# Tuning a minibinder against a Paenibacillus IS110 family transposase

The starting design was an 80-residue helical minibinder that found no reliable placement on its target, an IS110 family transposase from Paenibacillus (possibly just one domain of it). All structures and binding outcomes here were computed rather than measured.

Target: MEPVVGVDVAKGSSVIQAFQKRNEPVGKAIVIEHVASGFEQFTEVLGALQAETGVAPVVVLEATGHYHRALVSCLNRSGYTYYIVNPLPSNRAKGTQFTQS

Starting binder: MSELRRRVLRVSLYYPVFYIPRYYGRAGVSALTEEFARDFFPGDEEALRQMERFIRFFRRVRREDPSVDAWEALSRFRID

Predicted complex (target, then binder):
């Protein structure tokens, strides 16, 4: 089972919370700034989850307006799969793999 | 409650919304049960309450429009 990282995107910053297993949040939620150091912190969280579990985490994010663009660019460069909760069913800001159920 | 806490509660719903369609398939509504919610947040009563509220909301929306998936329902849902 992949670990999941939930991200609530806002202007200039995001709140992130990792989950490793059913009912198991990993650490406390943290806030990252939408700047290079914040994105480095974010990828460190993803890398730590991957190292601990042996599986690349999946990122789930909600965005309003265009604030998620830099975060999605970071995810695309890093190669992590992501899902955007709040878009219309469209190709806008989708990850490398898009899953529908 | 604080704004940070509200945002964390909302983020907590992303995990089951991802989990349900990926691991229960197209029977997502049948997998959204109170038993499932109790398994996800046994130590956080407010997160459990919001999860149960979301489950009831999703079921209502699906009854009215079966084409709505869990992601779309979550985008309409608000932490109270």
């Amino acid at each position: 089972m992949e670990p999941v990282v939930g991200v609530d995107v806002a202007k200039g910053s995001s709140v992130i919370q990792a989950f490793q297993k059913r009912n198991e949040p990993v650490g406390k939620a943290i806030v990252i700034e939408h700047v290079a150091s914040g994105f480095e912190q974010f990828t460190e969280v993803l890398g730590a989850l991957q190292a601990e579990t042996g599986v690349a985490p999946v990122v789930v994010l909600e965005a309003t307006g265009h604030y998620h663009r830099a975060l999605v660019s970071c995810l695309n460069r890093s190669g992590y799969t992501y899902y955007i909760v709040n878009p219309l069913p469209s190709n806008r800001a989708k990850g490398t793999q898009f899953t529908q159920s | 409650m604080s704004e940070l806490r509200r945002r964390v509660l909302r983020v907590s719903l992303y995990y089951p919304v991802f989990y349900i369609p990926r691991y229960y398939g197209r029977a997502g509504v049948s997998a959204l049960t109170e038993e499932f919610a109790r398994d996800f947040f046994p130590g956080d009563e407010e997160a459990l309450r919001q999860m149960e509220r979301f489950i009831r909301f999703f079921r209502r929306v699906r009854r009215e429009d079966p084409s709505v998936d869990a992601w779309e329902a979550l985008s309409r849902f608000r932490i109270d």

Each candidate added its changes to the baseline, meaning the best binder up to that point.

## Candidate 1

With V8->L + S12->F + F36->L in the sequence, predicted affinity was lower. The first two changes added greasy bulk to helix 1, and the third removed a ring from helix 2. Neither version docked convincingly, so contacts could not explain the drop.

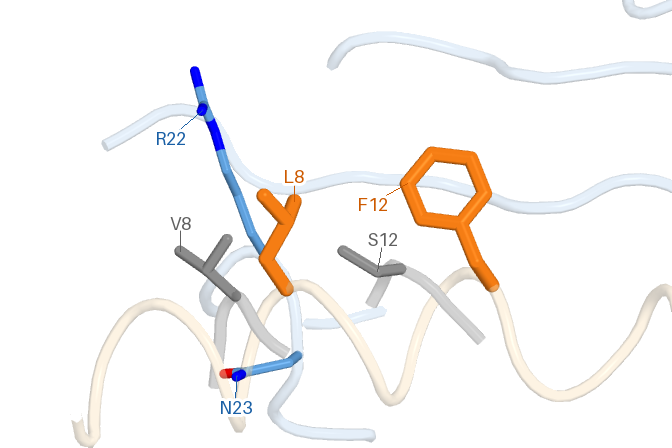
V8->L and S12->F near target R22 and N23, with the old binder laid onto the new pose, old side chains gray, new ones orange and target residues blue. Each close-up shows one of several predicted models, with close polar atoms joined by dashes; the discussion ignores those that don't recur across predictions.

## Candidate 2

For R10->F + Y14->L + F40->L, the computed binding verdict was a step down. Helix 1 lost a positive charge and a hydroxyl, while helix 2 lost a ring. The placement stayed uncertain, leaving no particular change to blame.

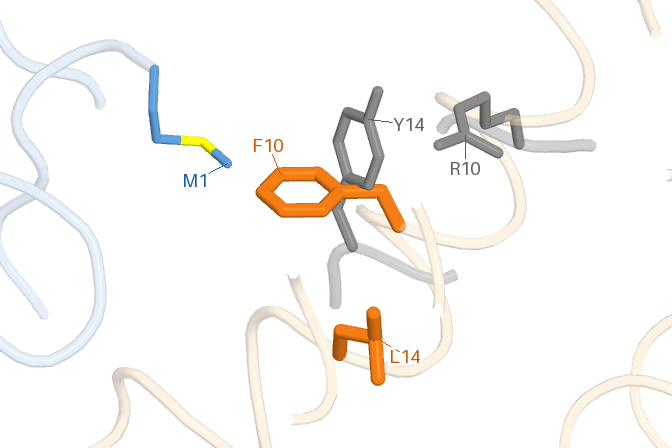
Y14->L and R10->F near target M1, with the old binder laid onto the new pose.

## Candidate 3

Incorporating R7->H + Y15->F + F18->L reduced the expected affinity. All three trimmed side chains along helix 1, and the first two also cut hydrogen-bonding capacity. Again there was no dependable interface to interpret.

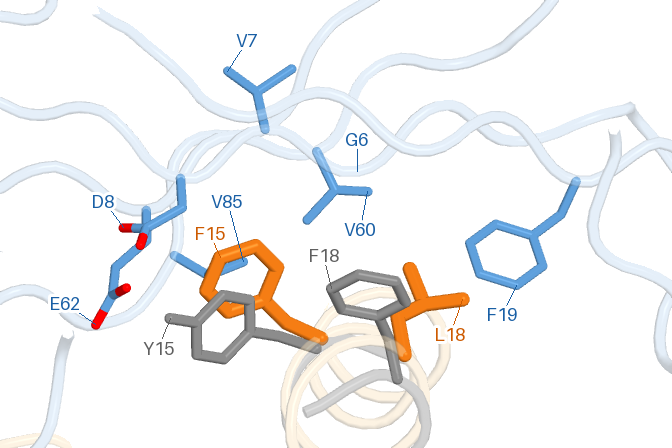
Y15->F and F18->L near target G6, V7, D8, F19, V60, E62 and V85, with the old binder laid onto the new pose.

## Candidate 4

The R10->H + F18->T + R26->K + P42->L variant came out as a poorer binder in the prediction. It shrank two helix 1 side chains and altered two loop residues, without settling on a site. The starting design remained the baseline.

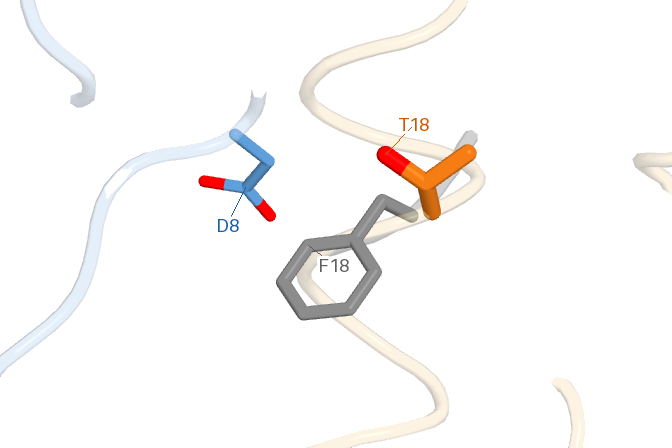
F18->T near target D8, with the old binder laid onto the new pose.

## Candidate 5

Once R10->K + R22->H + R38->N were made, the modelled interaction stayed about where it was. These changes replaced three binder arginines in helices 1 and 2, but none of the new residues touched the target consistently. They were not kept.

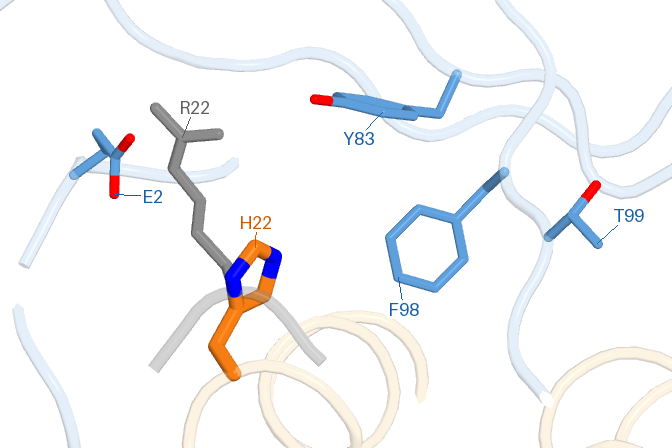
R22->H near target E2, Y83, F98 and T99.

## Candidate 6

Predicted binding by V11->I + Y19->T + S75->R surpassed the baseline, and the binder now had a recognizable pose. Its I11, in helix 1, lay against target G6, V7, D8, V15 and F19. Isoleucine's extra carbon plausibly helped fill this largely nonpolar strand surface.

Binder T19 made no lasting contact. Binder R75, in helix 4, touched target N86, although it sat near the like charge of target R92. The three changes could not be credited separately, and all were carried forward.

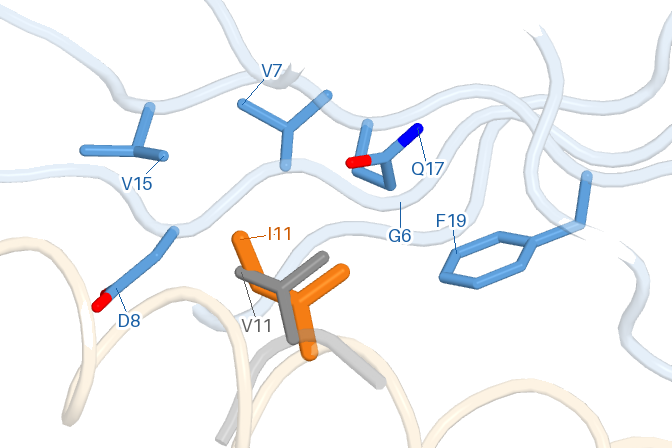
V11->I with target G6, V7, D8, V15, Q17 and F19.

## Candidate 7

With V8->Q + L13->I + Y14->L + D39->E in place, predicted affinity was much higher. In helix 2, D39 had only grazed target R22. The longer E39 formed a salt bridge with it, plus a backbone hydrogen bond to target N23.

In helix 1, L14 kept tyrosine's packing on target V60 but gave up its contact and hydrogen bond with E62. Binder Q8 touched target A29 as valine had, and position 13 stayed off the interface. Elsewhere, binder I11 extended to target I16 and Q17, and binder R22 hydrogen-bonded to target Y83. Better charge pairing and a snugger helix probably both contributed. All four changes joined the baseline.

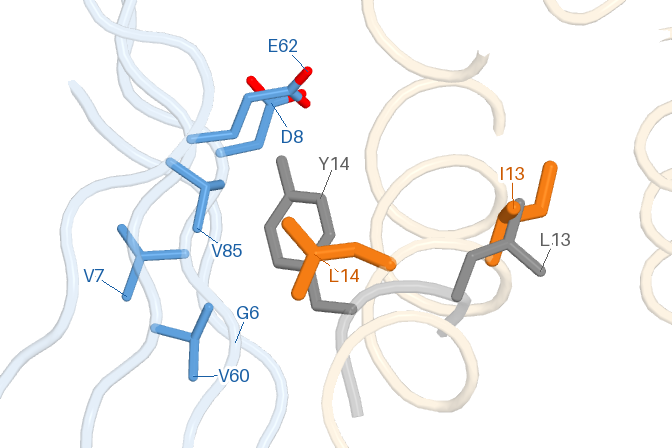
Y14->L and L13->I near target G6, V7, D8, V60, E62 and V85.

## Candidate 8

The computed verdict on R10->Q + F18->V + Y24->D + E39->I was far worse binding, with no trustworthy pose. In the baseline, binder R10 and E39 had formed salt bridges with target E62 and R22, respectively, and neither replacement was charged. Binder F18 had covered target V4, V58, V60 and Y83, a hydrophobic patch probably too broad for valine. Binder Y24 had rested on target M1 and R22. Any of these losses could have mattered.

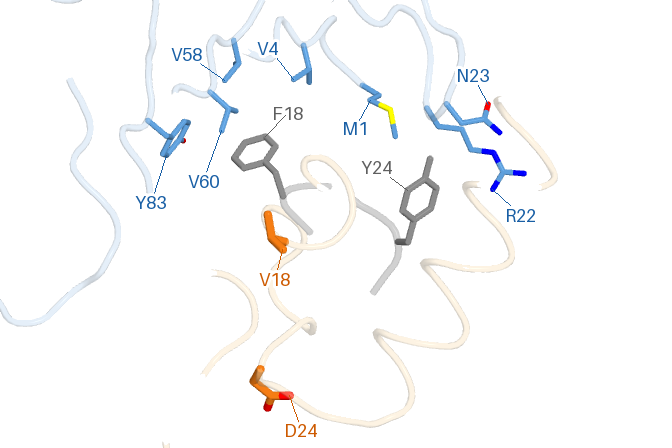
F18->V and Y24->D laid onto the baseline pose, near target M1, V4, R22, N23, V58, V60 and Y83.

## Candidate 9

Incorporating P21->V + Y23->E + A70->V boosted predicted affinity. Binder V21 reached target F98, where proline had made no stable contact, and removing a proline may also have steadied helix 1. Binder Y23 had packed on target M1 and E2, hydrogen-bonding to the latter. E23 instead gave target R22 a second acidic partner. Position 70, in helix 4, remained out of contact.

Binder F40 and P42 picked up target R22 and N23, respectively. Meanwhile, binder Y15 left target N23, binder Y24 left target M1, and binder R22 lost its hydrogen bond to target Y83. This candidate became the baseline.

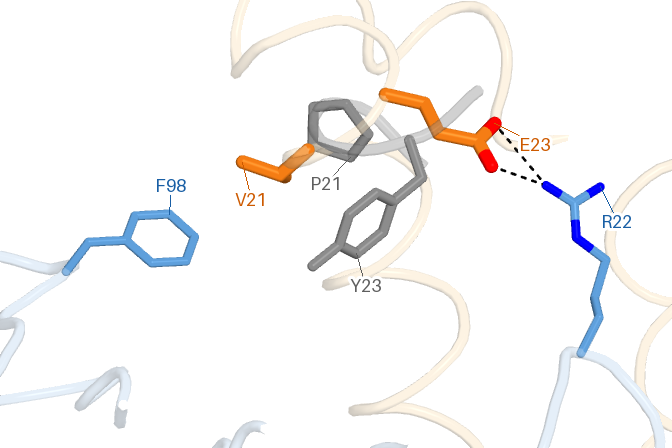
Y23->E and P21->V with target R22 and F98, the old binder laid onto the new pose.

## Candidate 10

The L4->I + R10->Q + I11->K + R22->Y variant was predicted to be a severely impaired binder, and its placement became uncertain. Lysine put a charge where I11 had nestled among target G6, V7, D8, V15, I16, Q17 and F19, likely a costly thing to bury. Binder R10 and R22 also gave up the charges that had paired with target E62 and E2. The change at L4, which had touched target V15, was chemically milder.

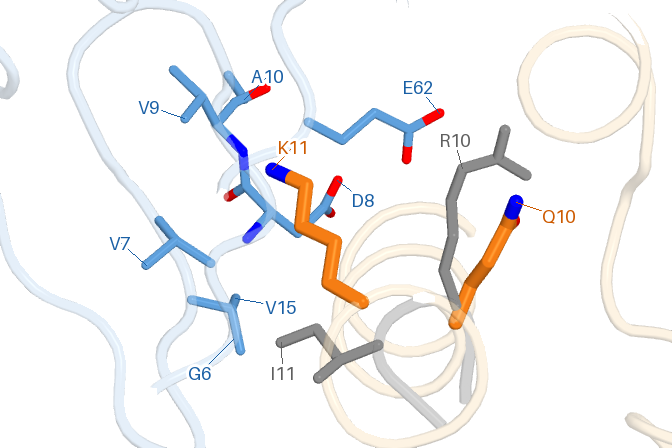
I11->K and R10->Q laid onto the baseline pose, near target G6, V7, D8, V9, A10, V15 and E62.

## Candidate 11

Once R10->A + L14->V + R22->E + D69->I were made, the modelled interaction was badly undermined and no clear pose survived. Alanine could not pair with target E62, and binder E22 would have brought a negative charge toward target E2. Valine offered less reach toward target V60 than leucine had. Binder D69, in a loop, had only brushed target Q97, so the helix 1 changes were the likelier causes.

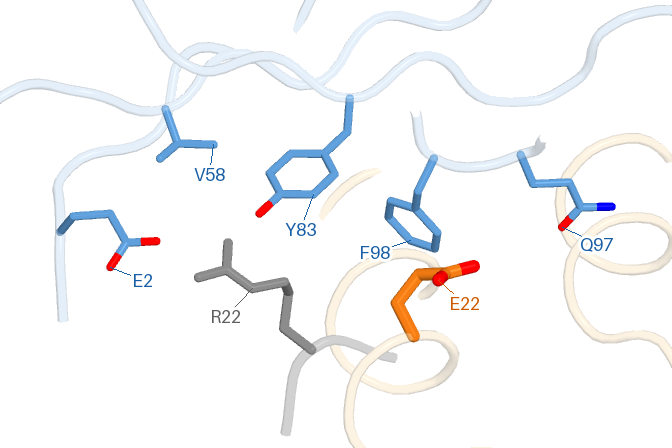
R22->E laid onto the baseline pose, near target E2, V58, Y83, Q97 and F98.

## Candidate 12

Expected binding by L14->I + R22->V + E39->T + E72->D resembled the baseline. Position 14 shifted from target V60 to E62. Binder V22 traded arginine's contacts with target E2 and Y83 for packing on F98, and binder F18 picked up target M1. Binder T39 merely skimmed target R22 and N23, while position 72 lost its faint contacts with target N86 and P89.

The salt bridges from binder positions 22 and 39 were therefore dispensable here, perhaps because new packing compensated and binder E23 was still available to target R22. The baseline stood.

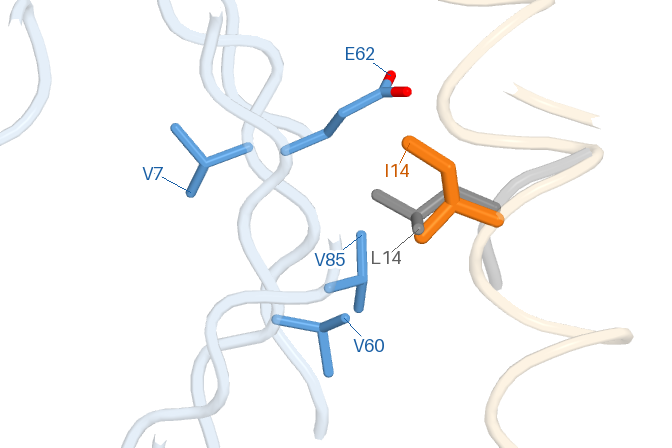
L14->I near target V7, V60, E62 and V85.

## Candidate 13

With L14->N + R22->Y + W71->T in the sequence, predicted affinity was far lower and the docking unreliable. Asparagine placed a polar amide where leucine had met hydrophobic target V60. Tyrosine removed the salt bridge to target E2, though candidate 12 had managed without it. In helix 4, W71 had packed against target V85, Q97 and F98 and made a backbone hydrogen bond to N86. Threonine could cover little of that surface, but its share of the loss was unclear.

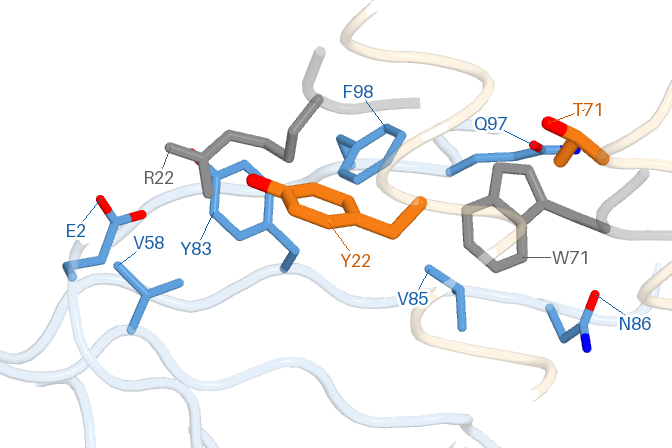
R22->Y and W71->T laid onto the baseline pose, near target E2, V58, Y83, V85, N86, Q97 and F98.

## Candidate 14

For L14->Y + W71->Y + R75->S, the predicted verdict was much weaker binding, although a pose persisted. Binder Y14 packed on target V60 and E62 and hydrogen-bonded to the backbone of V7 and V60. Binder Y71 touched target V85, N86 and F98, but lost Q97 and the backbone hydrogen bond. Binder S75 only grazed target N86, where arginine had packed on L88.

The added hydrogen bonds did not rescue this candidate. Together with candidate 7, it hinted that leucine suited position 14 better than tyrosine, though a looser helix 4 could also explain the drop.

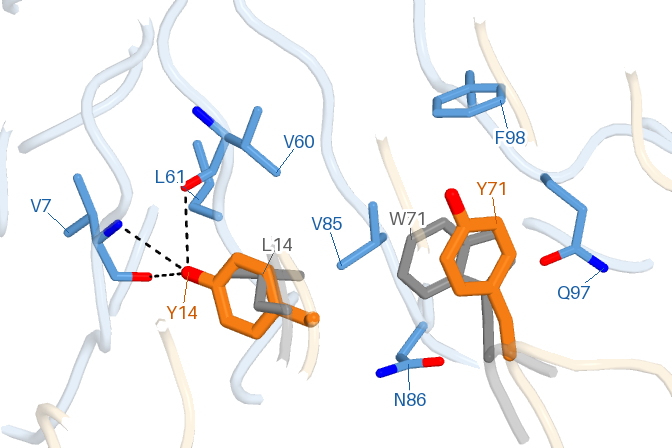
L14->Y and W71->Y with target V7, V60, L61, V85, N86, Q97 and F98.

## Candidate 15

Incorporating R7->N + F18->I + R22->V + W71->M sharply reduced computed affinity and left the pose in doubt. Binder R7 had touched target V15 and held D8 through both a salt bridge and a hydrogen bond to its backbone, a reach asparagine lacked. Binder F18 had spanned target V58, V60, Y83 and F98, and W71 had also leaned on F98. Removing both aromatics probably left that region poorly covered. Valine at binder position 22 had been tolerated before, making it a weaker suspect.

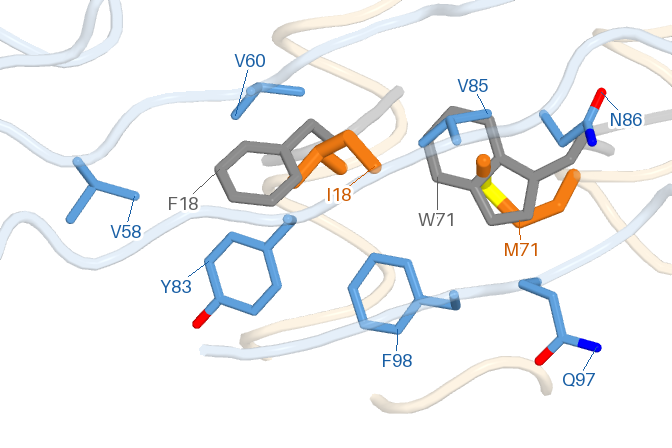
F18->I and W71->M near target V58, V60, Y83, V85, N86, Q97 and F98.

## Candidate 16

The Q8->R + Y15->D + L74->N variant was modelled as a far poorer binder with no settled placement. Binder Y15 had packed on target V4, F19 and R22 while hydrogen-bonding to the backbone of K21 and R22. Aspartate was likely too short and too charged for that double job. The other two positions looked less involved: Q8 had touched target A29, and L74, in helix 4, had scarcely reached target E62.

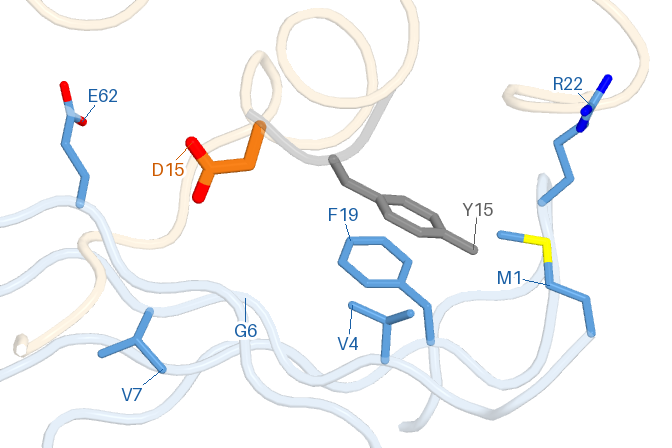
Y15->D laid onto the baseline pose, near target M1, V4, G6, V7, F19, R22 and E62.

## Candidate 17

Once L4->K + Y15->F + F18->I were made, the predicted interaction was greatly weakened, again without a dependable pose. Lysine replaced the leucine that had rested on target V15. Phenylalanine kept the ring at position 15 but lacked the hydroxyl to bond with the target backbone. Isoleucine at 18 remained hydrophobic, but without a flat ring to spread over its patch. Each was a plausible cause, and none was tested alone.

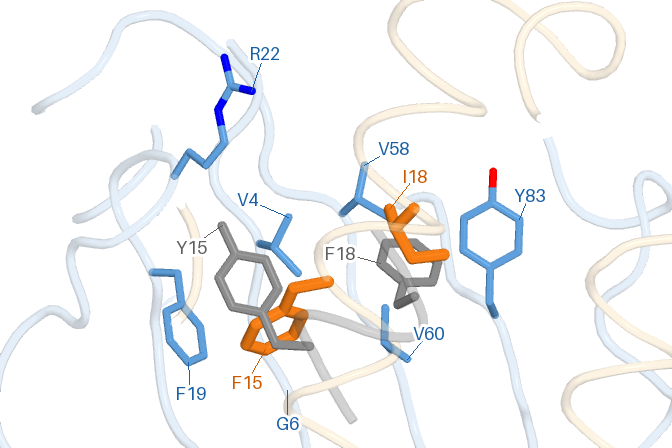
Y15->F and F18->I near target V4, G6, F19, R22, V58, V60 and Y83.

## Candidate 18

Predicted binding by I11->V + E39->S + F40->L trailed the baseline. Binder V11 kept target G6, V7, D8 and F19 but lost V15, I16 and Q17. Binder S39 dropped the salt bridge to target R22 and only brushed N23, while L40 moved from R22 to N23. Binder Y15 gained contact with target N23 as binder P42 lost it. Since candidate 12 had tolerated losing that salt bridge, reduced packing at positions 11 and 40 seemed the better explanation.

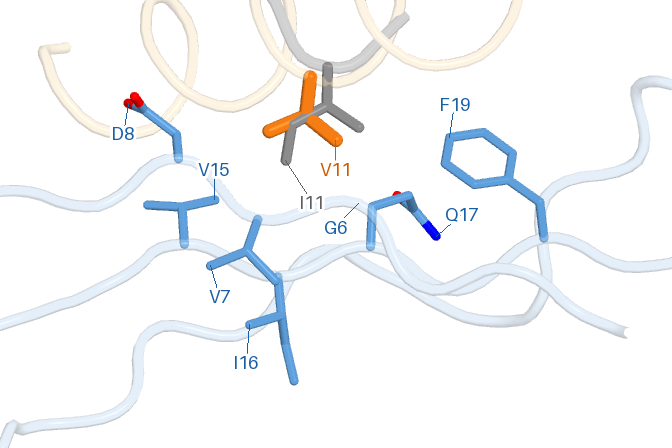
I11->V near target G6, V7, D8, V15, I16, Q17 and F19.

## Candidate 19

With R7->H + Q8->Y + R26->H + W71->S in place, expected affinity was about unchanged. Binder H7 lost the salt bridge but still hydrogen-bonded to target D8 and packed on D8 and V15. Binder Y8 added target Q17 to A29, and loop residue 26 moved from target Q97 to G95. Binder S71 gave up tryptophan's contacts and touched target P87 instead.

Binder R10, L14 and L74 gained packing on target D8, L61 and E62, respectively, which may have offset the loss. Tryptophan was thus not essential in this combination. The changes were not kept.

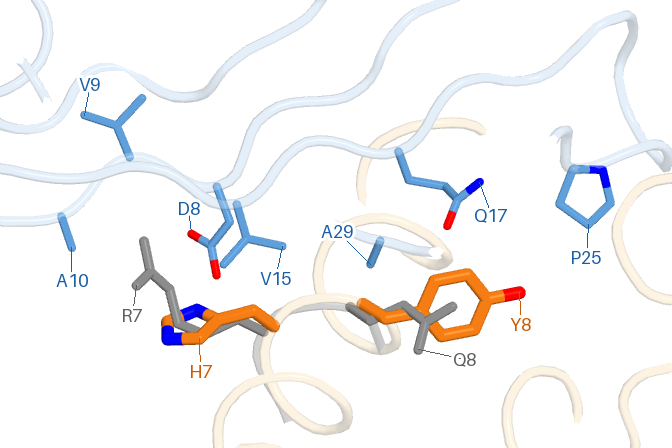
R7->H and Q8->Y near target D8, V9, A10, V15, Q17, P25 and A29.

## The best design and what the target wants

Candidate 9 was the best overall, with a confidently modelled interface and far better predicted binding than the start. It carried V8->Q + V11->I + L13->I + Y14->L + Y19->T + P21->V + Y23->E + D39->E + A70->V + S75->R.

Final binder: MSELRRRQLRISILYPVFTIVREYGRAGVSALTEEFAREFFPGDEEALRQMERFIRFFRRVRREDPSVDVWEALRRFRID

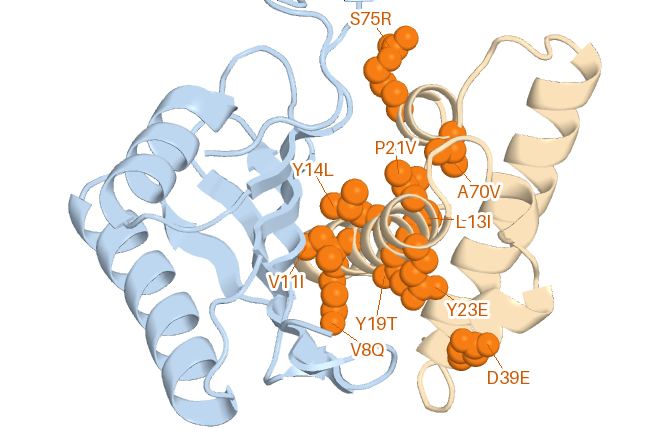
The whole final complex, with the target pale blue, the binder pale orange and side chains that differ from the start as orange spheres.

The predictions favored laying helix 1 across the target's hydrophobic strands, though grouped changes make each preference an inference. At the core, they favored isoleucine at binder position 11 against target G6 to D8, V15 to Q17 and F19, and leucine or isoleucine at 14 near V60. They favored tyrosine at 15, for packing and for bonds to the target's K21 and R22 backbone, and phenylalanine at 18 over target V58, V60, Y83 and F98.

Around that core, they favored complementary charge: binder R10 facing target E62, arginine or histidine at 7 facing target D8, and acids at 23 and 39 facing target R22. Binder L4, V21, F40, W71 and R75 added packing at the edges. Positions 22, 39 and 71 tolerated some replacements when other contacts appeared.

The changes to avoid were those seen in candidates with large predicted losses: charges at 4, 11 or 15, asparagine, valine or tyrosine at 14, and removal of the charge at 10, the hydroxyl at 15 or the ring at 18.